The target is a STAS domain-containing protein from Phytohabitans houttuyneae: MIFSHQVRKTPDAVQVLLSGEIDLAVKKELHDVLHDVVAASPTVTEVDLREVTFLDCTGIGELVGAYLDARRRGQILIVTRPQAFVREVLDLVNTLTLLTSRPAALVGGDVQTRAPSPCP

The starting binder is a nanobody (VHH), numbered sequentially along its chain: DVQLVESGGGVVQPGGSLRLSCVASGYTFSIHDAGWYRQAPGKEREKVAHIYDGDVAFYADSAKGRFTISRDESKNTVYLQMNSLRPEDTAAYYCRALDSGVGEYYWGQGTLVTVSS

Here is the predicted structure of the unmutated complex.
Amino acid sequence: MIFSHQVRKTPDAVQVLLSGEIDLAVKKELHDVLHDVVAASPTVTEVDLREVTFLDCTGIGELVGAYLDARRRGQILIVTRPQAFVREVLDLVNTLTLLTSRPAALVGGDVQTRAPSPCP
Amino acid sequence: DVQLVESGGGVVQPGGSLRLSCVASGYTFSIHDAGWYRQAPGKEREKVAHIYDGDVAFYADSAKGRFTISRDESKNTVYLQMNSLRPEDTAAYYCRALDSGVGEYYWGQGTLVTVSS
């Protein structure tokens, strides 16, 4: 499956819909689109994985990097709709809760002291 | 065959304005995901601006407040409006657009912008 992305604006968020296989071959394209969207300063960025069929350490690193960049800017980045095995991969490296949880209100947002595990 | 053709470059005095155009031909391109890069002599190519659906736009720090990216879907064209031009904006400007059918970006041949002091 060929990797692709689509960016669109909804009333509540900027949505980045990712499709296909995410690995080292698409690292730069994934990095660029995520950082462009975060730099455009939306309140919420939704990264929708419903059409992602494969995700490795490279892709996870880019998602976590974008999440942290959004947090530094006072924005919310949330990953939605990972398929079953993609969800398992995110859980294996302790990023599932981080990436898929909506933060509590800004005052009550959790600051995790534990970094995501490195990929195996 | 899919092609990106830039136009609108030229020579302008400092403080002047130019509008660059990038026309996509071929039916596999989505001009909704496109941007502008530039390369000055002796420098690395750098991203200037990029536009997505819903007019979500990115600007490099060097472009913010002076440059505006836009598109006209009826003409399959992306524009870069460049105002308050400076000598350091002198570069070859390249259009880059995503072919959503293949998932890869394509480049135009470039258009030269010279801001002479």

Nothing here was measured at the bench; every structure and every effect on binding is a computed prediction.

## Step 1: positions 33 and 58

D33L + F58N caused a large predicted loss relative to the starting design, which remained the parent. The binder's D33, in CDR1, had hydrogen-bonded to target H5, while F58, in CDR2, had rested against the target's helical D36 and A39. Leucine cannot form that bond, and asparagine offers little nonpolar surface. The variant could not be placed reliably on the target, and either substitution may have been responsible.

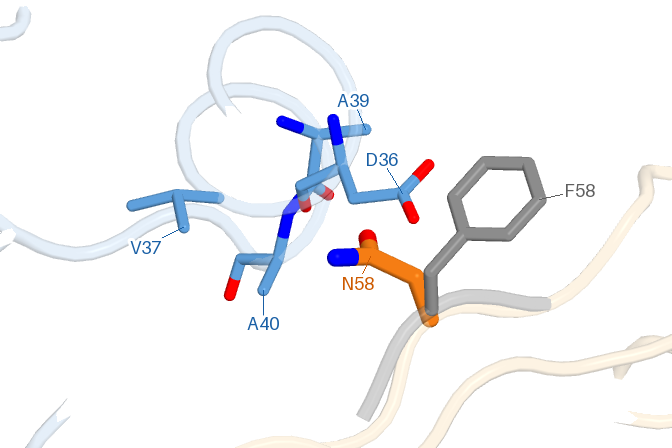
F58N laid onto the earlier pose near D36, V37, A39 and A40, with the old side chain in gray, the new one in orange and target residues in blue. Here and below, any dashes link polar atoms that lie close in one sampled model; the discussion ignores those that don't recur across predictions.

## Step 2: position 58

With F58I alone, predicted affinity decreased sharply, and the parent was kept. Isoleucine preserved the hydrophobic character of the position, yet no dependable binding mode emerged. A short, branched side chain probably could not replace the broad, flat ring lying against target D36 and A39.

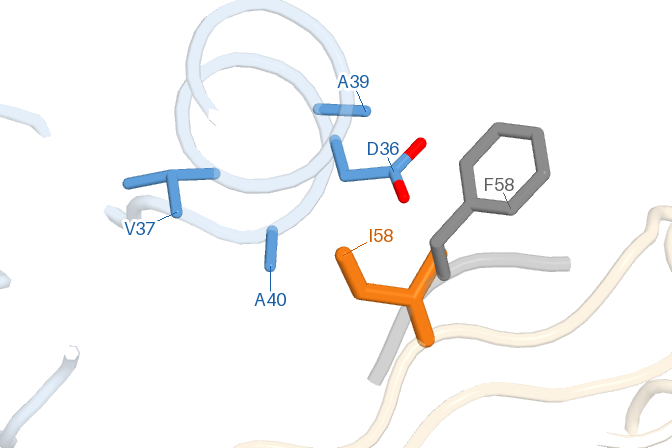
F58I beside target D36, V37, A39 and A40.

## Step 3: positions 52 and 53

Y52F + D53N produced a large predicted loss and was discarded. In the parent's CDR2, Y52 touched target V7, V33 and D36, spanning strand and helix, and hydrogen-bonded to D36. Its neighbor D53 lay against target R8. The substitutions removed the tyrosine hydroxyl and a negative charge near that arginine. Both were plausible causes, but the variant's position was too uncertain to tell them apart.

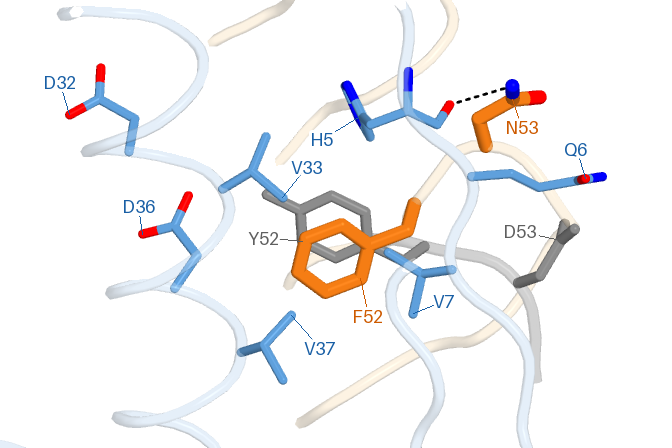
Y52F + D53N with target H5, V7, V33 and D36.

## Step 4: positions 57 and 58

Predicted affinity fell steeply with A57E + F58K, so the parent stood. The binder's A57 had only grazed target A40. Lysine at 58 might in principle have paired with target D36, but the complex lost its defined arrangement. As in step 2, removing the ring may have been enough, although the added glutamate could also have contributed.

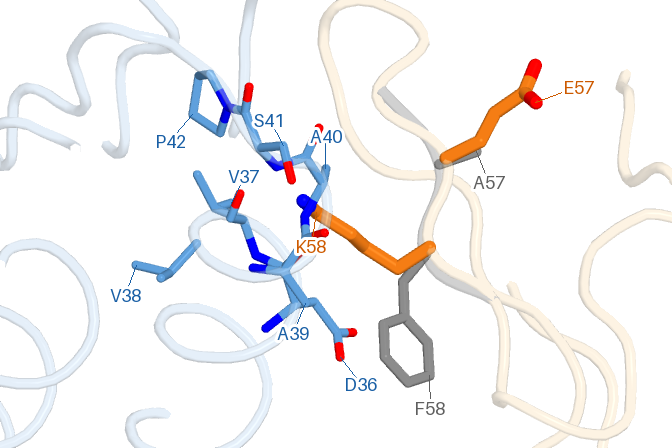
A57E + F58K laid onto the earlier pose near target D36, A39 and A40.

## Step 5: positions 33 and 105

D33N + Y105R gave a predicted gain and became the new parent. N33 retained the hydrogen bond to target H5 with a neutral amide. In CDR3, Y105 had leaned on target H5 and E29, whereas R105 found no consistent partner in this model. The binder's D53 also lost its contact with target R8.

These contacts did not explain the gain. Both substitutions made the binder more positive, which may have suited a site bearing the acidic E29, D32 and D36.

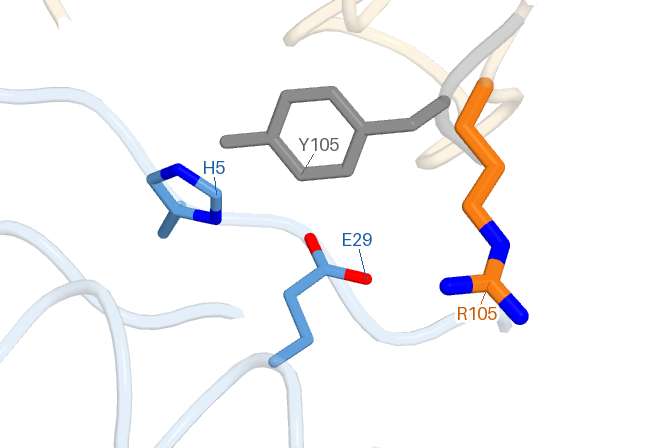
Y105R beside target H5 and E29.

## Step 6: positions 57 and 103

A57Y + G103F led to a large predicted loss and was not carried forward. The binder's A57 and its CDR3 residue G103 had just brushed target A40 and F3, respectively. With aromatic rings at both positions, no credible pose was found. The rings may have crowded the interface, or the loop may have needed the flexibility of glycine.

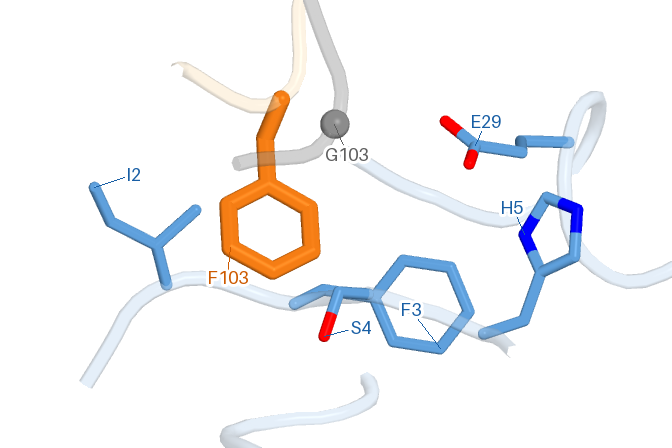
G103F laid onto the earlier pose near target F3, S4 and H5.

## Step 7: positions 53 and 54

Predicted affinity increased with D53T + G54E, and both CDR2 substitutions passed into the parent. D53 had by now been making only slight contact with target V7, but T53 settled against it, as suits a side chain with a methyl group. G54 had skimmed target K9. E54 made no lasting contact, although the adjacent binder residue D55 now met K9. A closer fit of the loop along the target strand was a plausible explanation, without either substitution being singled out.

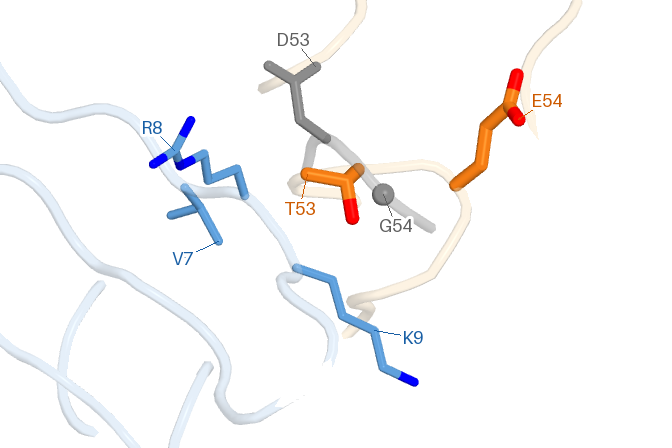
D53T + G54E along target V7, R8 and K9.

## Step 8: positions 52 and 105

The outcome of Y52G + R105T was a large predicted loss, leaving the parent in place. Glycine removed the whole side chain that had bridged target V7, V33 and D36. In the current parent, R105 formed a salt bridge with target E29, which threonine could not maintain. The variant had no well-defined pose, perhaps because it gave up both attachments at once.

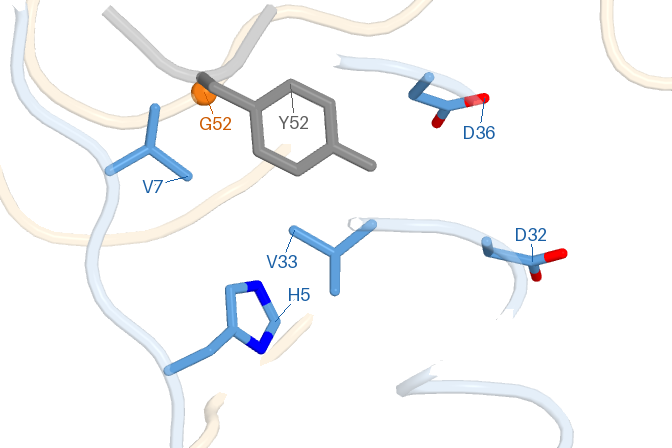
Y52G laid onto the earlier pose near target V7, V33 and D36.

## Step 9: positions 58 and 98

F58R + L98Y lowered predicted affinity greatly and was set aside. The binder's L98, in CDR3, had made only glancing contact with target H5, and the model could not locate the variant with any certainty. Tyrosine may have been too bulky there. Still, arginine was another replacement for F58 to accompany a large loss, consistent with target D36 and A39 favoring an aromatic face even over a complementary charge.

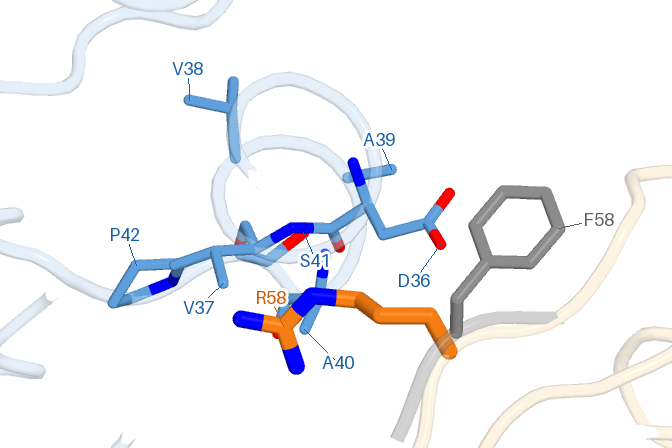
F58R laid onto the earlier pose near target D36, A39 and A40.

## Step 10: position 56

The single substitution V56T brought a large predicted loss, and valine was retained. In the parent, this CDR2 residue nestled against V7 and V14 on the target's strands. T56 lost the contact with V7 and only lightly touched V14 and A40. Threonine has nearly the shape of valine but carries a hydroxyl in place of one methyl group. The likely cost was burying a polar group, or pulling it away, at a hydrophobic patch.

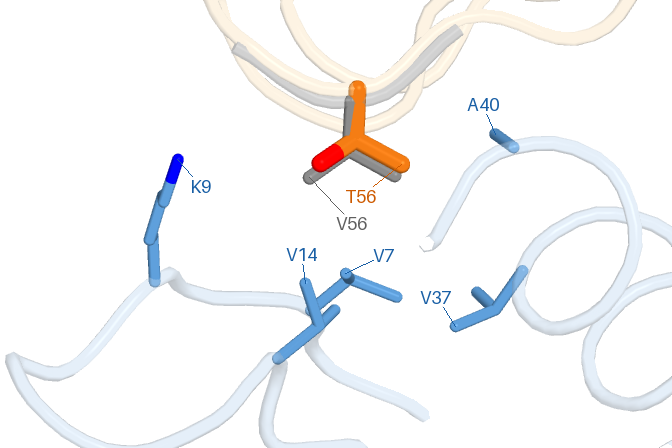
V56T among target V7, V14, V37 and A40.

## Step 11: position 32

H32K increased predicted affinity and was adopted into the parent. The binder's H32, in CDR1, had no persistent contact with the target, whereas K32 hydrogen-bonded to the backbone of target H5. The longer, flexible side chain presumably brought its amino group within reach of the strand's carbonyl oxygen. Because the substitution was made alone, the gain could be assigned to it.

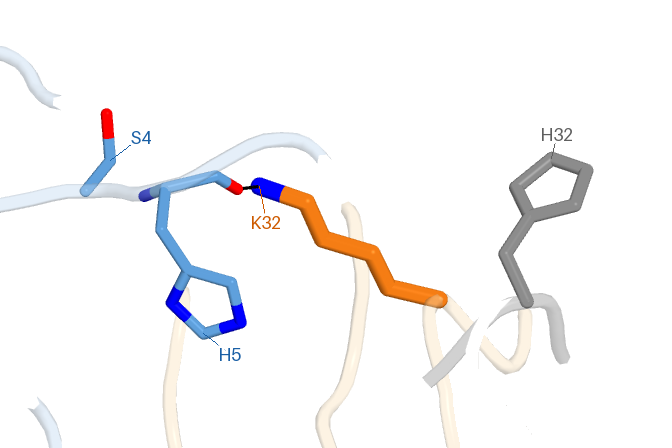
H32K beside target S4 and H5.

## Step 12: positions 32 and 52

A large predicted loss followed K32R + Y52L, and the parent did not change. Arginine kept the charge of K32 but presented a bulkier group to the backbone of target H5. Leucine could offer nonpolar surface to target V7 and V33, but no hydrogen bond to D36. No trustworthy pose remained. The loss matched those of earlier Y52 variants, so it said little about arginine itself.

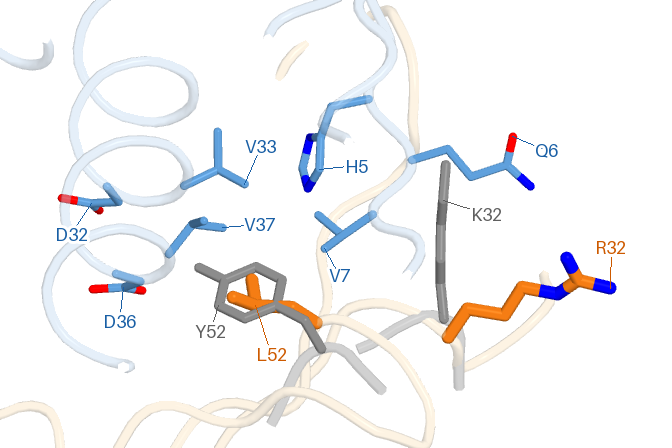
K32R + Y52L with target H5, V7, V33 and D36.

## Step 13: positions 33 and 105

N33D + R105Y, the reversal of step 5, decreased predicted affinity and was dropped. Binder residue 33 hydrogen-bonded to target H5 in either form. Y105 still lay against target E29, as R105 had, but the salt bridge was gone. This suggested that charge complementarity at E29 was useful, although the restored negative charge at 33 may also have mattered.

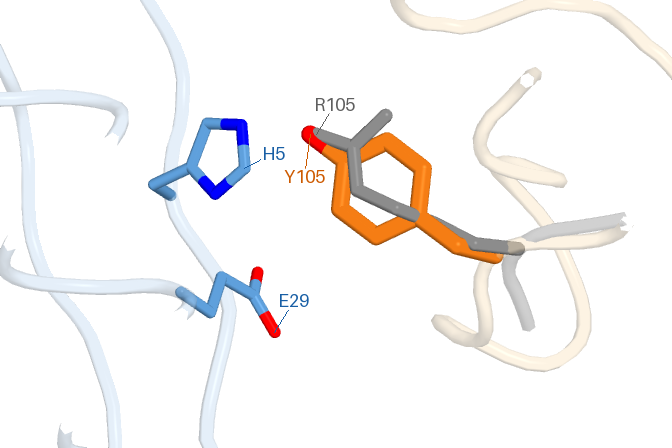
R105Y beside target H5 and E29.

## Step 14: positions 52 and 98

With Y52G + L98N came a steep decrease in predicted affinity, and the parent was again retained. L98 had sat at the fringe of target H5 and E29, while Y52 was central, reaching V7, V33 and D36. The variant's placement was unresolved. The missing tyrosine, shared with step 8, was the likelier cause, though a polar residue at 98 might have disturbed CDR3.

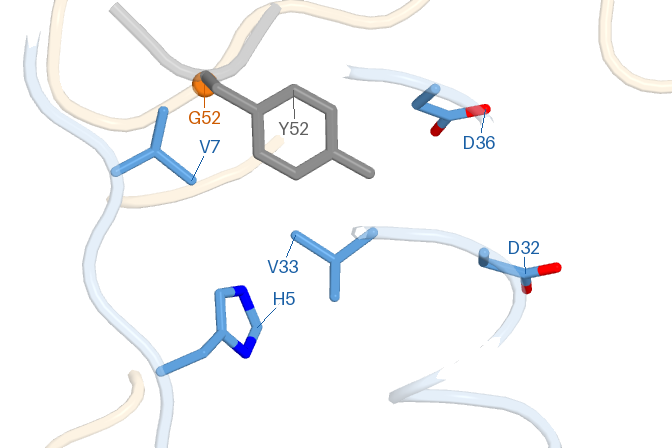
Y52G laid onto the earlier pose near target H5, V7, V33 and D36.

## Step 15: positions 33 and 53

N33S + T53I resulted in a large predicted loss and was not kept. Serine may have been too short to reach target H5, which both asparagine and aspartate had bonded to. Isoleucine, though chemically suited to target V7, may have been too large for the space that threonine filled. Without a reliable model of the complex, neither idea could be checked.

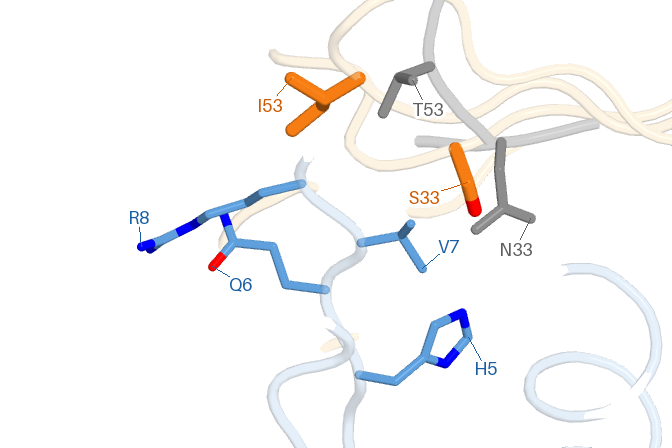
N33S + T53I near target H5, V7 and R8.

## Step 16: positions 52 and 98

Predicted affinity dropped markedly with Y52F + L98I, and the parent stayed. Isoleucine shifted the branch point of a side chain only marginally in touch with target H5 and E29. Phenylalanine kept the ring at 52 but could not hydrogen-bond to target D36. As in step 3, no convincing pose was obtained. The repetition pointed to the hydroxyl, although Y52F was never tried alone.

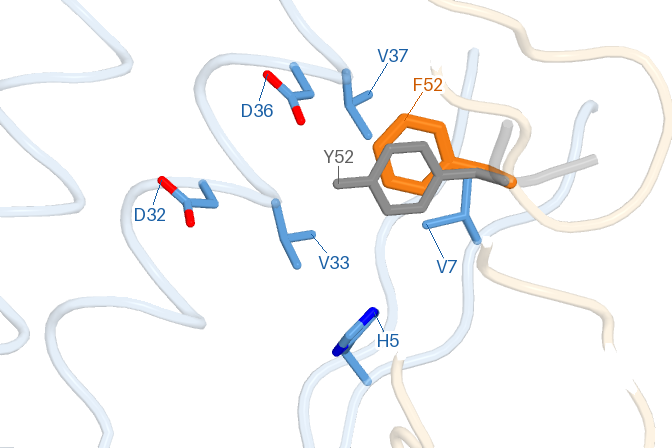
Y52F among target V7, V33, D36 and V37.

## What the target favors

The best design was the parent established in step 11, carrying H32K + D33N + D53T + G54E + Y105R, with a large predicted gain over the start and a confidently modelled interface.

Its sequence was: DVQLVESGGGVVQPGGSLRLSCVASGYTFSIKNAGWYRQAPGKEREKVAHIYTEDVAFYADSAKGRFTISRDESKNTVYLQMNSLRPEDTAAYYCRALDSGVGERYWGQGTLVTVSS

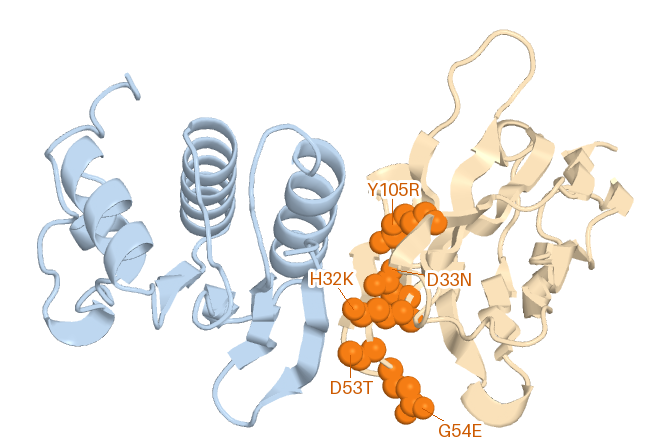
The final complex, with the target in pale blue, the binder in pale orange and the side chains that differ from the start as orange spheres.

The predictions favored a CDR2 core spanning the target's strands and helix: tyrosine at 52 to cover V7 and V33 and bond to D36, nonpolar valine at 56 against V7 and V14, and the phenylalanine ring at 58 over D36 and A39. Beside these, the binder's T53 met target V7 and its D55 met K9.

Around that core, they favored polar partners: lysine at 32 for the backbone of target H5, asparagine at 33 for a further hydrogen bond to H5, and arginine at 105 for E29. Framework K47 formed a salt bridge with target D36 at both start and finish. Framework K64 lay near the like-charged target R73, a possible liability that was not tested.

The clearest changes to avoid were isoleucine at 58 and threonine at 56, each a large predicted loss on its own. Every variant lacking Y52 or F58 was strongly disfavored, as were, on paired evidence only, bulky additions at 57 and 103.